# Mutations in a nanobody designed against shikimate kinase

The target was shikimate kinase from Eubacteriales.

Target sequence: MNNIILIGFSQSGKTTVGKLLAEKTQQSFIELEEELELEHQKSIGELIAEIGMEKFRAIEKAAIEKLMSRKNKVVAVRSNTIVDEETAEILPRIGTVVYLQTDREELRRRLEQDKVLNPAKAESFDEDEFCQQIAKKEPLFFQISGIIIQTAGKTPEDIVNEILLLL

Starting nanobody, numbered sequentially along the chain: QVKLQESGGGLVQPGESLTLSCAVSVRIYSFKGLGWYRQAPGKQREMVASIDYLGTTDYLDSVKGRFTVSRDNTKNTVKLQMNSLKPEDTAIYYCNARNLLWGKPVDYWGQGTQVTVSS

In silico complex, binder last:
């Protein structure tokens, strides 16, 4: 059974959809960031502070490459990991890439709700920079994805059923 | 199950127009590419027109300027406007949707609709 790689911007539902998809396909769910944190016994922020961004990128790329030897996984990959075409082009070789596309206004609403629920995050939301980052990376996400699912107005179950129909 | 259903084919005179339509059973924005292929008797199936997720179109050289592909995400349809039809355009026309699974193309096809341009 092929791996399934979920990509999307923050608050696109990758974790929730990924867990449900893995359950329904009898696959294992991996969130790449969490796997790295467990391996190194540090948060990503702590690891970057310790070794620097360049060494962290090398570790991150190596972790993505190790996925080529793994099977039967649903893998969530955060948008910050997909920094260039070289890294991005590895993902389609690992499995079927599914882009969970959420409307920019819906992503903004979800981020604002997350800040209300987690007030420590409220201080520095910059809507213009958020939109610019989406516009910059979204062409790359389109390029590498094999399936695109628009998430607005859908439950996680709806999204999983759409993915299953297209596999 | 993904289903594509073509309509709008028929018999026409040279120089006339037809509009082909394709109804798709799943949301068309989920596909990397959509388009139309044709197969004339004794020939291989060939791409006629395609439209990708971003709206970028591509056309067979012999139909450029005469054919226009479009999509309507609200009605969940793909259309091919065929103007200035020639006898050489006679073929079965197939609606196509394409995704990539493990980086490899996977195509979904309709049953086809006959277009005949009298000679």
């Amino acid at each position: 059974m092929n791996n399934i790689i979920l990509i999307g911007f923050s608050q696109s539902g990758k974790t929730t959809v990924g867990k449900l998809l893995a359950e329904k396909t009898q696959q294992s769910f991996i969130e790449l960031e969490e796997e790295l944190e467990l391996e190194h016994q540090k948060s990503i922020g702590e690891l970057i502070a310790e070794i620097g961004m360049e060494k962290f990128r090398a570790i991150e790329k190596a972790a993505i490459e190790k996925l080529m030897s793994r099977k039967n996984k649903v893998v969530a990959v955060r948008s910050n990991t997909i920094v260039d075409e070289e890294t991005a082009e590895i993902l389609p070789r690992i499995g079927t890439v599914v882009y969970l596309q959420t409307d920019r206004e819906e992503l903004r609403r979800r981020l604002e709700q997350d800040k209300v629920l987690n007030p420590a995050k409220a201080e520095s939301f910059d809507e213009d920079e958020f939109c610019q980052q989406i516009a910059k990376k979204e062409p790359l996400f389109f390029q590498i994805s094999g399936i695109i699912i628009q998430t607005a107005g859908k439950t996680p179950e709806d999204i999983v059923n759409e993915i299953l129909l297209l596999l | 199950q993904v289903k594509l259903q073509e309509s709008g084919g028929g018999l026409v005179q040279p120089g006339e127009s037809l509009t082909l339509s394709c109804a798709v059973s799943v949301r068309i924005y989920s596909f990397k590419g959509l388009g139309w292929y044709r197969q004339a008797p004794g020939k291989q199936r060939e791409m006629v027109a395609s439209i990708d997720y971003l709206g970028t179109t591509d056309y067979l050289d012999s139909v450029k300027g005469r054919f226009t592909v479009s999509r309507d995400n609200t009605k969940n349809t793909v259309k091919l406007q065929m103007n200035s039809l020639k006898p050489e355009d006679t073929a079965i026309y197939y609606c196509n949707a394409r995704n990539l699974l493990w980086g490899k193309p996977v195509d979904y096809w309709g049953q086809g609709t006959q277009v005949t341009v009298s000679s």

All structures and binding outcomes described here came from computational prediction, and none was measured.

## Trial 1: histidine in place of Phe31 and tryptophan in place of Tyr108

There was reason to expect that histidine in place of Phe31, with tryptophan in place of Tyr108, made binding much weaker. In the starting design, the first parent, Phe31 of CDR1 lay against target Leu166, and Tyr108 of CDR3 hydrogen-bonded to that leucine's backbone. The variant could not be placed reliably on the target. A more polar ring at position 31 or the missing hydroxyl at 108 may have been responsible. The parent was kept.

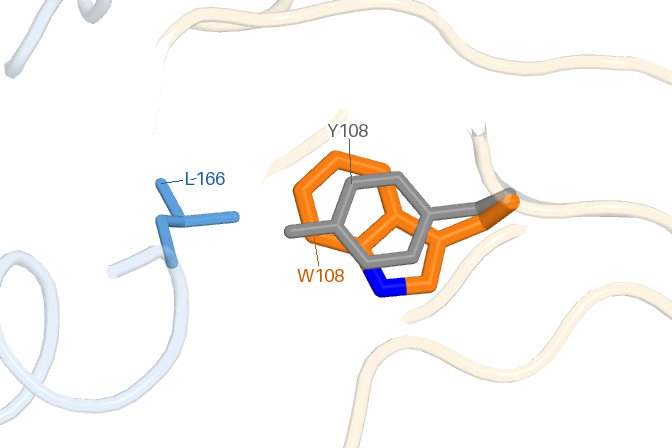
Tryptophan (orange) in place of Tyr108 (gray) beside target Leu166 (blue), with the variant laid onto the parent's pose. Only one of the repeated predictions is pictured each time, with dashes for its possible hydrogen bonds; a bond that most other predictions lack is treated as absent in the text.

## Trial 2: isoleucine in place of Asn99

With isoleucine in place of Asn99, the binder was predicted to bind more strongly than the parent. In CDR3, Asn99 had rested against target Ile147; isoleucine kept that contact and also reached Leu166. A nonpolar side chain probably suited these hydrophobic residues better than an amide, even though binder Leu101 lost its contacts with target Ile147 and Leu167. This variant became the parent.

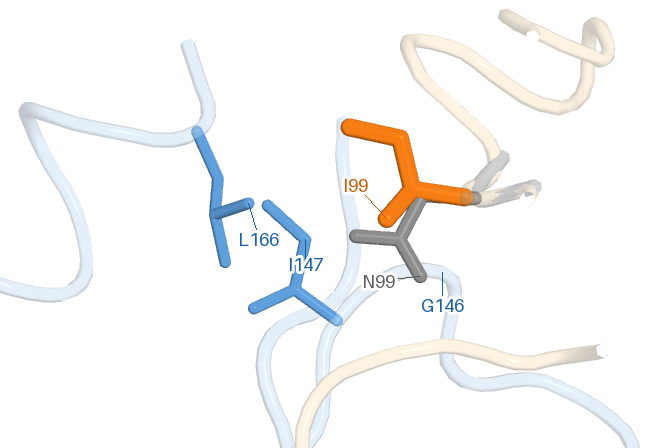
Isoleucine in place of Asn99, with target Gly146, Ile147 and Leu166.

## Trial 3: tyrosine in place of Leu100 and serine in place of Trp102

Relative to the parent, tyrosine in place of Leu100 together with serine in place of Trp102 was predicted to improve binding. Both CDR3 positions kept their backbone hydrogen bonds, 100 to target Gly146 and 102 to target Thr96. Tyrosine lacked the leucine's packing against Gly146, while serine stayed against target Gly95 but no longer reached Asn2. Binder Lys32 shifted its packing from target Ser145 to Ile148. These contacts did not clearly explain the gain, and neither mutation could be credited alone. Both were carried forward.

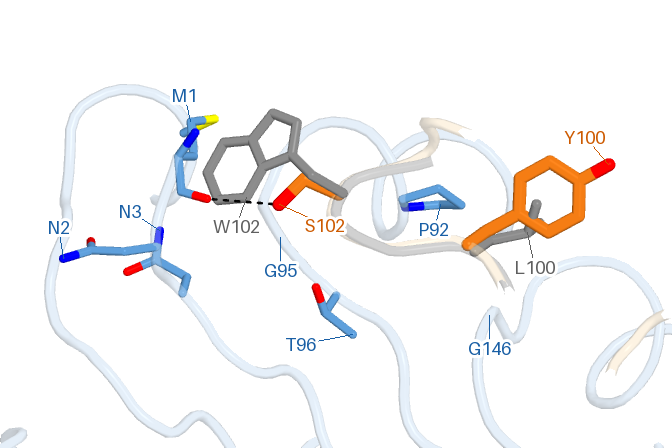
Tyrosine in place of Leu100 and serine in place of Trp102, with target Asn2, Gly95, Thr96 and Gly146.

## Trial 4: isoleucine in place of Tyr53

If given isoleucine in place of Tyr53, the binder was expected to bind about as strongly as the parent. At this CDR2 position, isoleucine met target Phe142 and Ile148 just as tyrosine had, suggesting that an aromatic ring was unnecessary. Binder Lys32 gained a hydrogen bond to the backbone of target Gln143, whereas binder Val26 left target Leu165. The mutation was not retained.

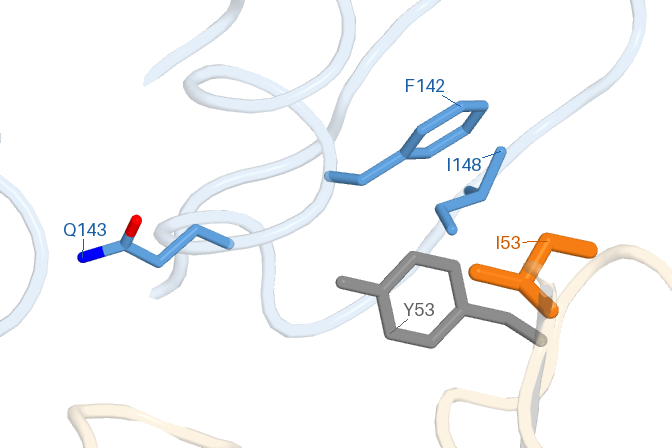
Isoleucine in place of Tyr53, with target Phe142, Gln143 and Ile148.

## Trial 5: phenylalanine in place of Val26

The binding prediction for phenylalanine in place of Val26 was essentially no change from the parent. This CDR1 valine had touched target Leu165, and the larger ring extended to Glu162 and Leu166 as well. Covering more of that helix apparently added little, so the parent stood.

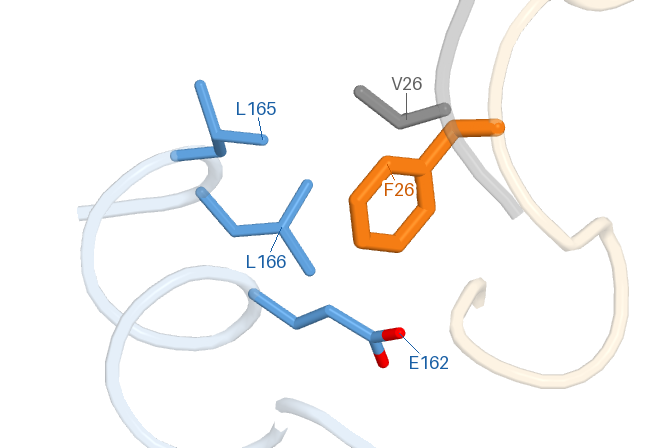
Phenylalanine in place of Val26, with target Glu162, Leu165 and Leu166.

## Trial 6: methionine in place of Leu54

In the variant with methionine in place of Leu54, the modelled interaction was preserved at about the parent's level. Leu54 of CDR2 only grazed target Phe142, and the more flexible methionine found no consistent partner. The position probably had little to lose. Leucine was kept.

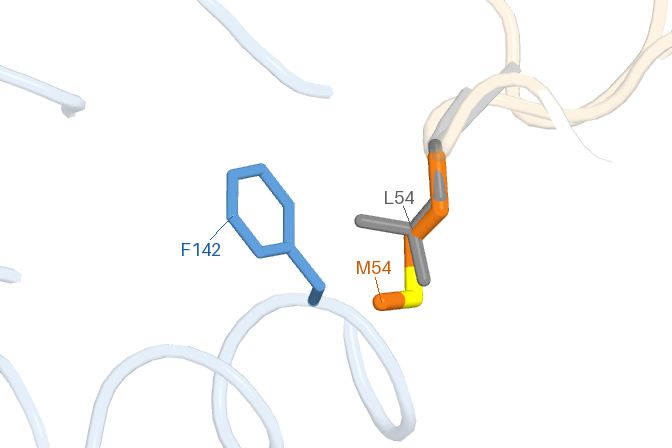
Methionine in place of Leu54, with target Phe142.

## Trial 7: tryptophan in place of both Tyr100 and Ser102

There was reason to expect that tryptophan in place of both Tyr100 and Ser102 made binding weaker than the parent's. The backbone hydrogen bonds to target Gly146 and Thr96 survived. Trp102 also spread over target Met1, Asn2, Gly95 and Thr96, with new hydrogen bonds including those to the backbone of Met1 and Asn3. Binder Leu101 regained target Ile147 and Leu167. The added contacts did not explain the loss, which could not be assigned to either tryptophan. Both were discarded.

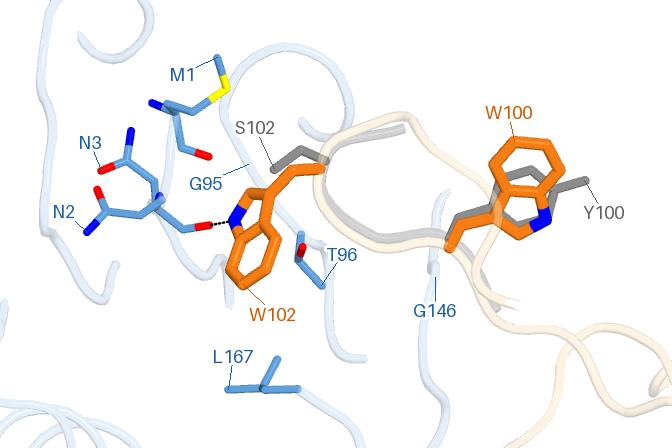
Tryptophan in place of Tyr100 and Ser102, with target Met1, Asn2, Asn3, Gly95, Thr96 and Gly146.

## Trial 8: aspartate in place of Ser102

With aspartate in place of Ser102, the binder was computed to bind about as strongly as before. The residue gave up packing against target Gly95, added hydrogen bonds to Asn2 and Thr96, and kept the backbone bond to Thr96. These polar neighbours seemed to accommodate a carboxylate without any net benefit. Serine remained in the parent.

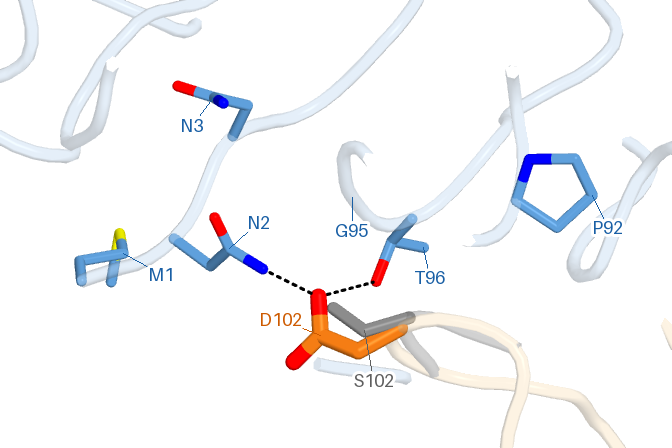
Aspartate in place of Ser102, with target Asn2, Gly95 and Thr96.

## Trial 9: serine in place of Lys32

Relative to the parent, the variant with serine in place of Lys32 was predicted to bind far worse. Lys32 of CDR1 had hydrogen-bonded to the backbone of target Phe142 and Ser145 while lying along Gly146 and Ile148. Serine merely brushed Ser145 and Gly146, and binder Tyr108 lost its bond to target Leu166. Lysine's long chain probably delivered a positive amino group to carbonyl oxygens that serine could not reach. The mutation was rejected.

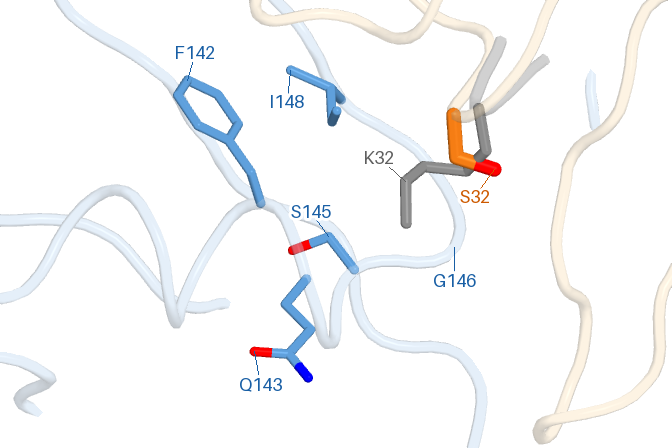
Serine in place of Lys32, with target Phe142, Ser145, Gly146 and Ile148.

## Trial 10: leucine in place of Ile99 and alanine in place of Gly103

If given leucine in place of Ile99 and alanine in place of Gly103, the binder was expected to bind about as well as the parent. Leucine kept contact with target Leu166 but not Ile147, while alanine's methyl group firmed up a marginal CDR3 contact with target Pro92. Binder Tyr108 lost its bond to target Leu166. The mutations may have been individually neutral or may have offset each other. Neither was kept.

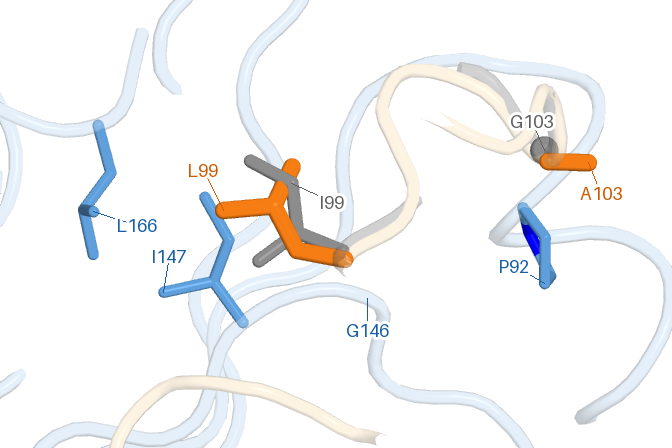
Leucine in place of Ile99 and alanine in place of Gly103, with target Pro92, Ile147 and Leu166.

## Trial 11: phenylalanine in place of Ile99

The binding prediction for phenylalanine in place of Ile99 was a loss against the parent. The ring still contacted target Ile147 and Leu166, but binder Val26 parted from target Leu165, and binder Tyr108 no longer bonded to Leu166. Phenylalanine may have been too bulky for a site that accepted aliphatic side chains. Isoleucine stayed.

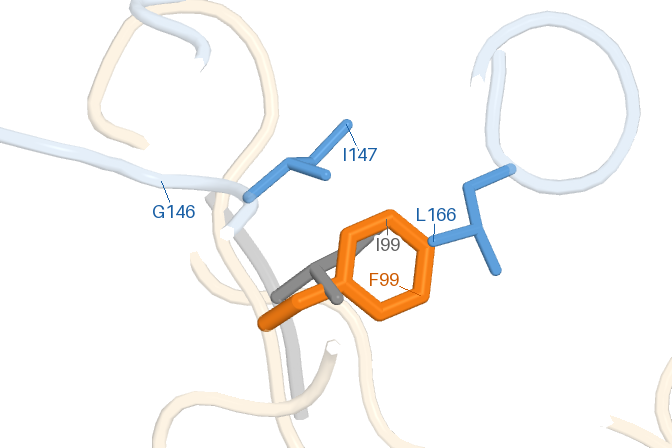
Phenylalanine in place of Ile99, with target Gly146, Ile147 and Leu166.

## Trial 12: isoleucine in place of Ser102

In the variant with isoleucine in place of Ser102, the predicted strength of the interaction was roughly preserved. Isoleucine retained the contact with target Gly95 and the backbone bond to Thr96, and it also touched Asn2. Elsewhere, binder Tyr53 gained a hydrogen bond to target Gln101. Since serine, aspartate and isoleucine fared alike, position 102 probably contributed mainly through its backbone. The parent was unchanged.

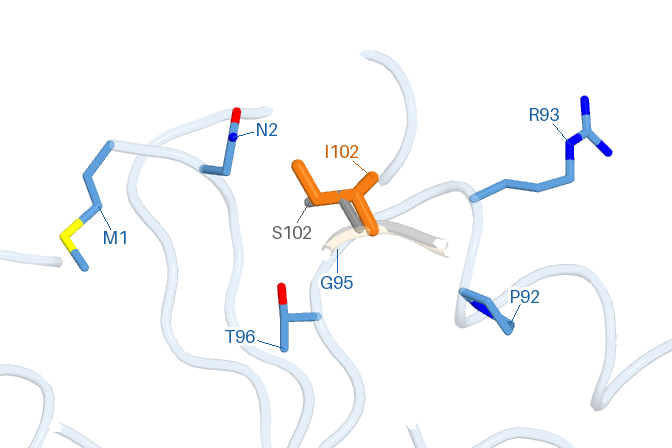
Isoleucine in place of Ser102, with target Asn2, Gly95 and Thr96.

## Trial 13: phenylalanine in place of Lys32 and histidine in place of Tyr108

There was reason to expect that phenylalanine in place of Lys32, with histidine in place of Tyr108, made binding much weaker than the parent's. No dependable pose emerged, so the new contacts were unknown. Phenylalanine could not donate lysine's hydrogen bonds to target Phe142 and Ser145, and the shorter histidine may not have reached target Leu166. The result agreed with trial 9, although the mutations were not separated here. Neither was carried forward.

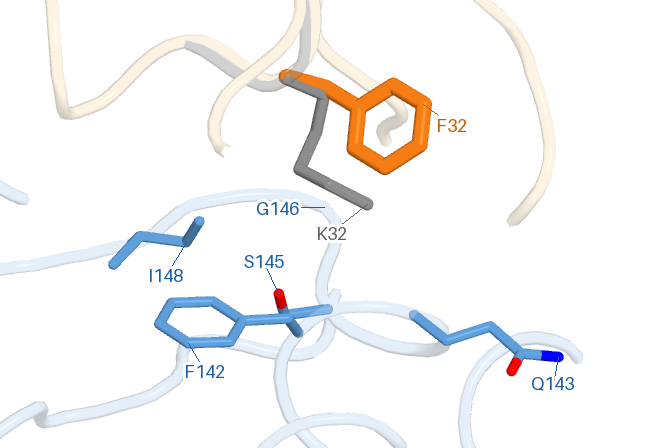
Phenylalanine in place of Lys32, laid onto the parent's pose, with target Phe142, Ser145, Gly146 and Ile148.

## Trial 14: serine in place of Tyr53

With serine in place of Tyr53, the binder was predicted to bind about as strongly as before. Serine still touched target Phe142 but lost Ile148, and neighbouring binder Leu54 settled against Phe142. Together with trial 4, this suggested that position 53 needed neither bulk nor a ring. The parent kept its tyrosine.

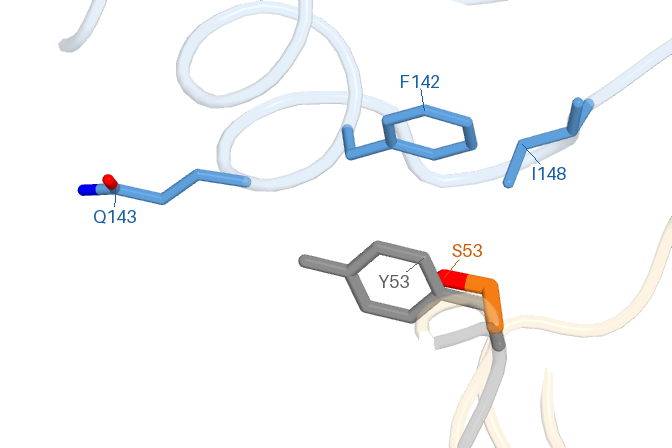
Serine in place of Tyr53, with target Phe142, Gln143 and Ile148.

## Trial 15: threonine in place of Tyr100

Relative to the parent, the variant with threonine in place of Tyr100 was computed to bind worse. The main-chain hydrogen bond to target Gly146 persisted, but binder Lys32 lost contact with target Ile148, as did binder Ser102 with target Gly95. The β-branched threonine may have altered the loop's shape, since the contacts at position 100 itself offered no explanation. The mutation was dropped.

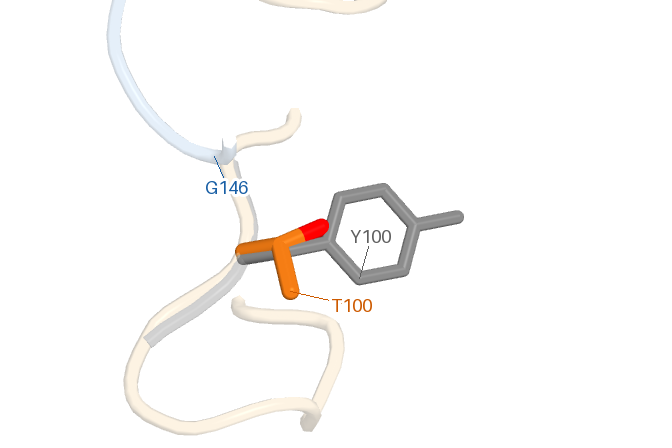
Threonine in place of Tyr100, with target Gly146.

## Trial 16: serine in place of Phe31 and threonine in place of Leu54

If given serine in place of Phe31 and threonine in place of Leu54, the binder was expected to bind far less strongly than the parent. Neither new residue held a stable contact, whereas Phe31 had leaned on target Leu166. CDR1 loosened more widely: Val26 left target Leu165, Tyr29 left target Gln150, and Ser30 lost its main-chain pairing with target Ile148. Because Leu54 had been marginal, removal of the ring was the likelier cause, though it was not tested alone. The parent was retained.

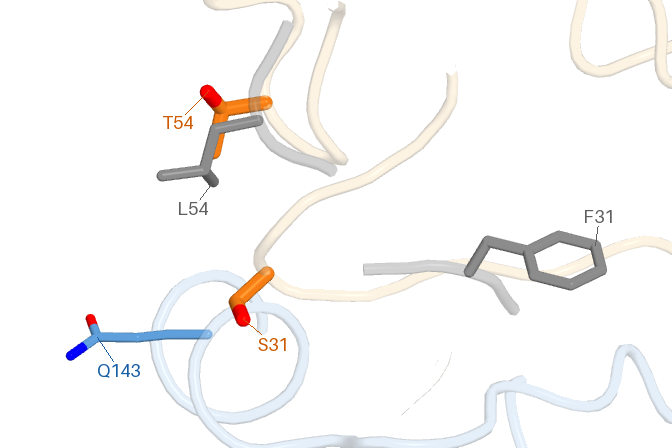
Serine in place of Phe31 and threonine in place of Leu54, with target Gln143 and the parent laid onto the variant's pose.

## Trial 17: asparagine in place of Arg27

The binding prediction for asparagine in place of Arg27 was a gain over the parent. This CDR1 arginine had made only glancing contact with target Glu162 and, in the starting design, had lain near the likewise positive target Lys154. Asparagine instead hydrogen-bonded to target Gln150. The new bond, relief of charge repulsion, or both may have helped. Binder Leu54 also gained contact with target Phe142, while binder Val26 lost target Leu165. This variant became the parent.

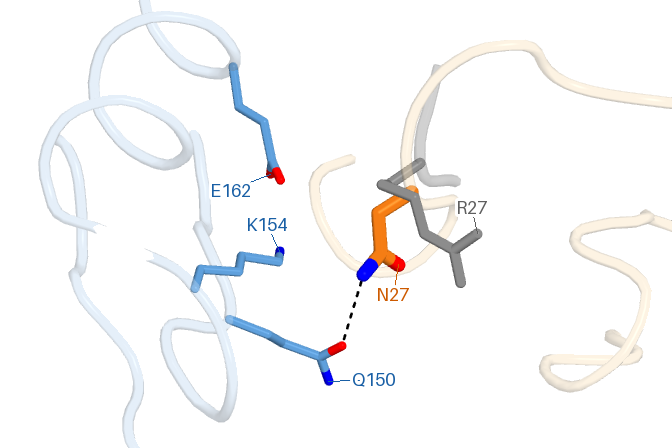
Asparagine in place of Arg27, with target Gln150, Lys154 and Glu162.

## Trial 18: threonine in place of Tyr29 and arginine in place of Tyr53

In the variant with threonine in place of Tyr29 and arginine in place of Tyr53, the modelled interaction was weaker than the parent's. Both residues kept the earlier packing and added hydrogen bonds, Thr29 to target Gln150 and Arg53 to target Gln101. However, binder Lys32 lost its bonds to target Phe142 and Ser145 and its contact with Gly146. A nearby positive charge may have displaced the lysine, although the arginine's effect was not isolated. Neither mutation was kept.

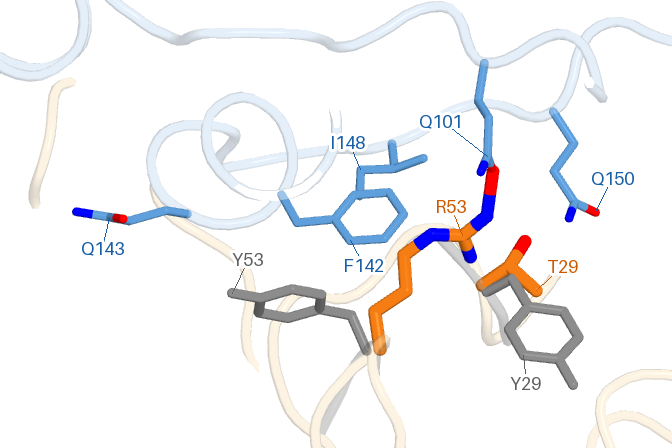
Threonine in place of Tyr29 and arginine in place of Tyr53, with target Gln101, Phe142, Ile148 and Gln150.

## The final design and what the target favored

The best design came from trial 17. It carried asparagine in place of Arg27, isoleucine in place of Asn99, tyrosine in place of Leu100 and serine in place of Trp102. It was predicted to bind far better than the starting nanobody, and its interface was modelled with confidence.

Final sequence: QVKLQESGGGLVQPGESLTLSCAVSVNIYSFKGLGWYRQAPGKQREMVASIDYLGTTDYLDSVKGRFTVSRDNTKNTVKLQMNSLKPEDTAIYYCNARIYLSGKPVDYWGQGTQVTVSS

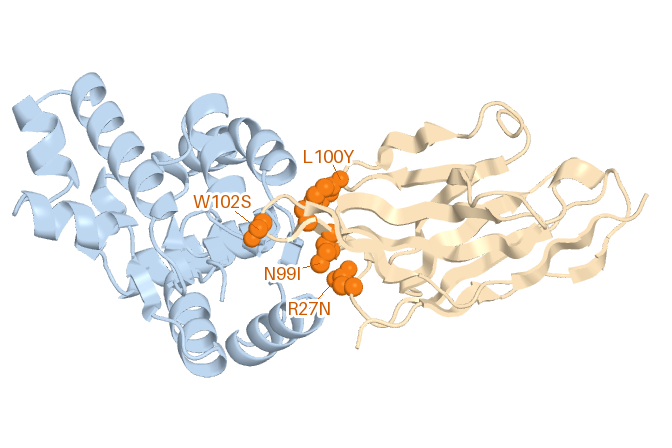
The final complex, with the target in pale blue, the binder in pale orange and the side chains that differ from the start as orange spheres.

The predictions favored a binder that hydrogen-bonded to the target's exposed backbone: binder Ser30 to Ile148, Tyr100 to Gly146, Ser102 to Thr96, Tyr108 to Leu166, and Lys32 to Phe142, Gln143 and Ser145. The long, positive side chain at 32 was the clearest requirement. Hydrophobic target Ile147 and Leu166 were best served by a medium-sized aliphatic residue at binder position 99 and probably by phenylalanine at 31. Neutral asparagine was preferred to arginine at 27, and tyrosine to threonine at 100.

Binder positions 26, 53, 54 and 102 tolerated the single mutations tried, and extra contacts there brought no predicted gain. The predictions argued against shortening or displacing Lys32, placing an aromatic ring at 99, and pairing tryptophans at 100 and 102. Polar residues at 31 and replacements for Tyr108 also appeared best avoided, although that evidence came only from combined mutations.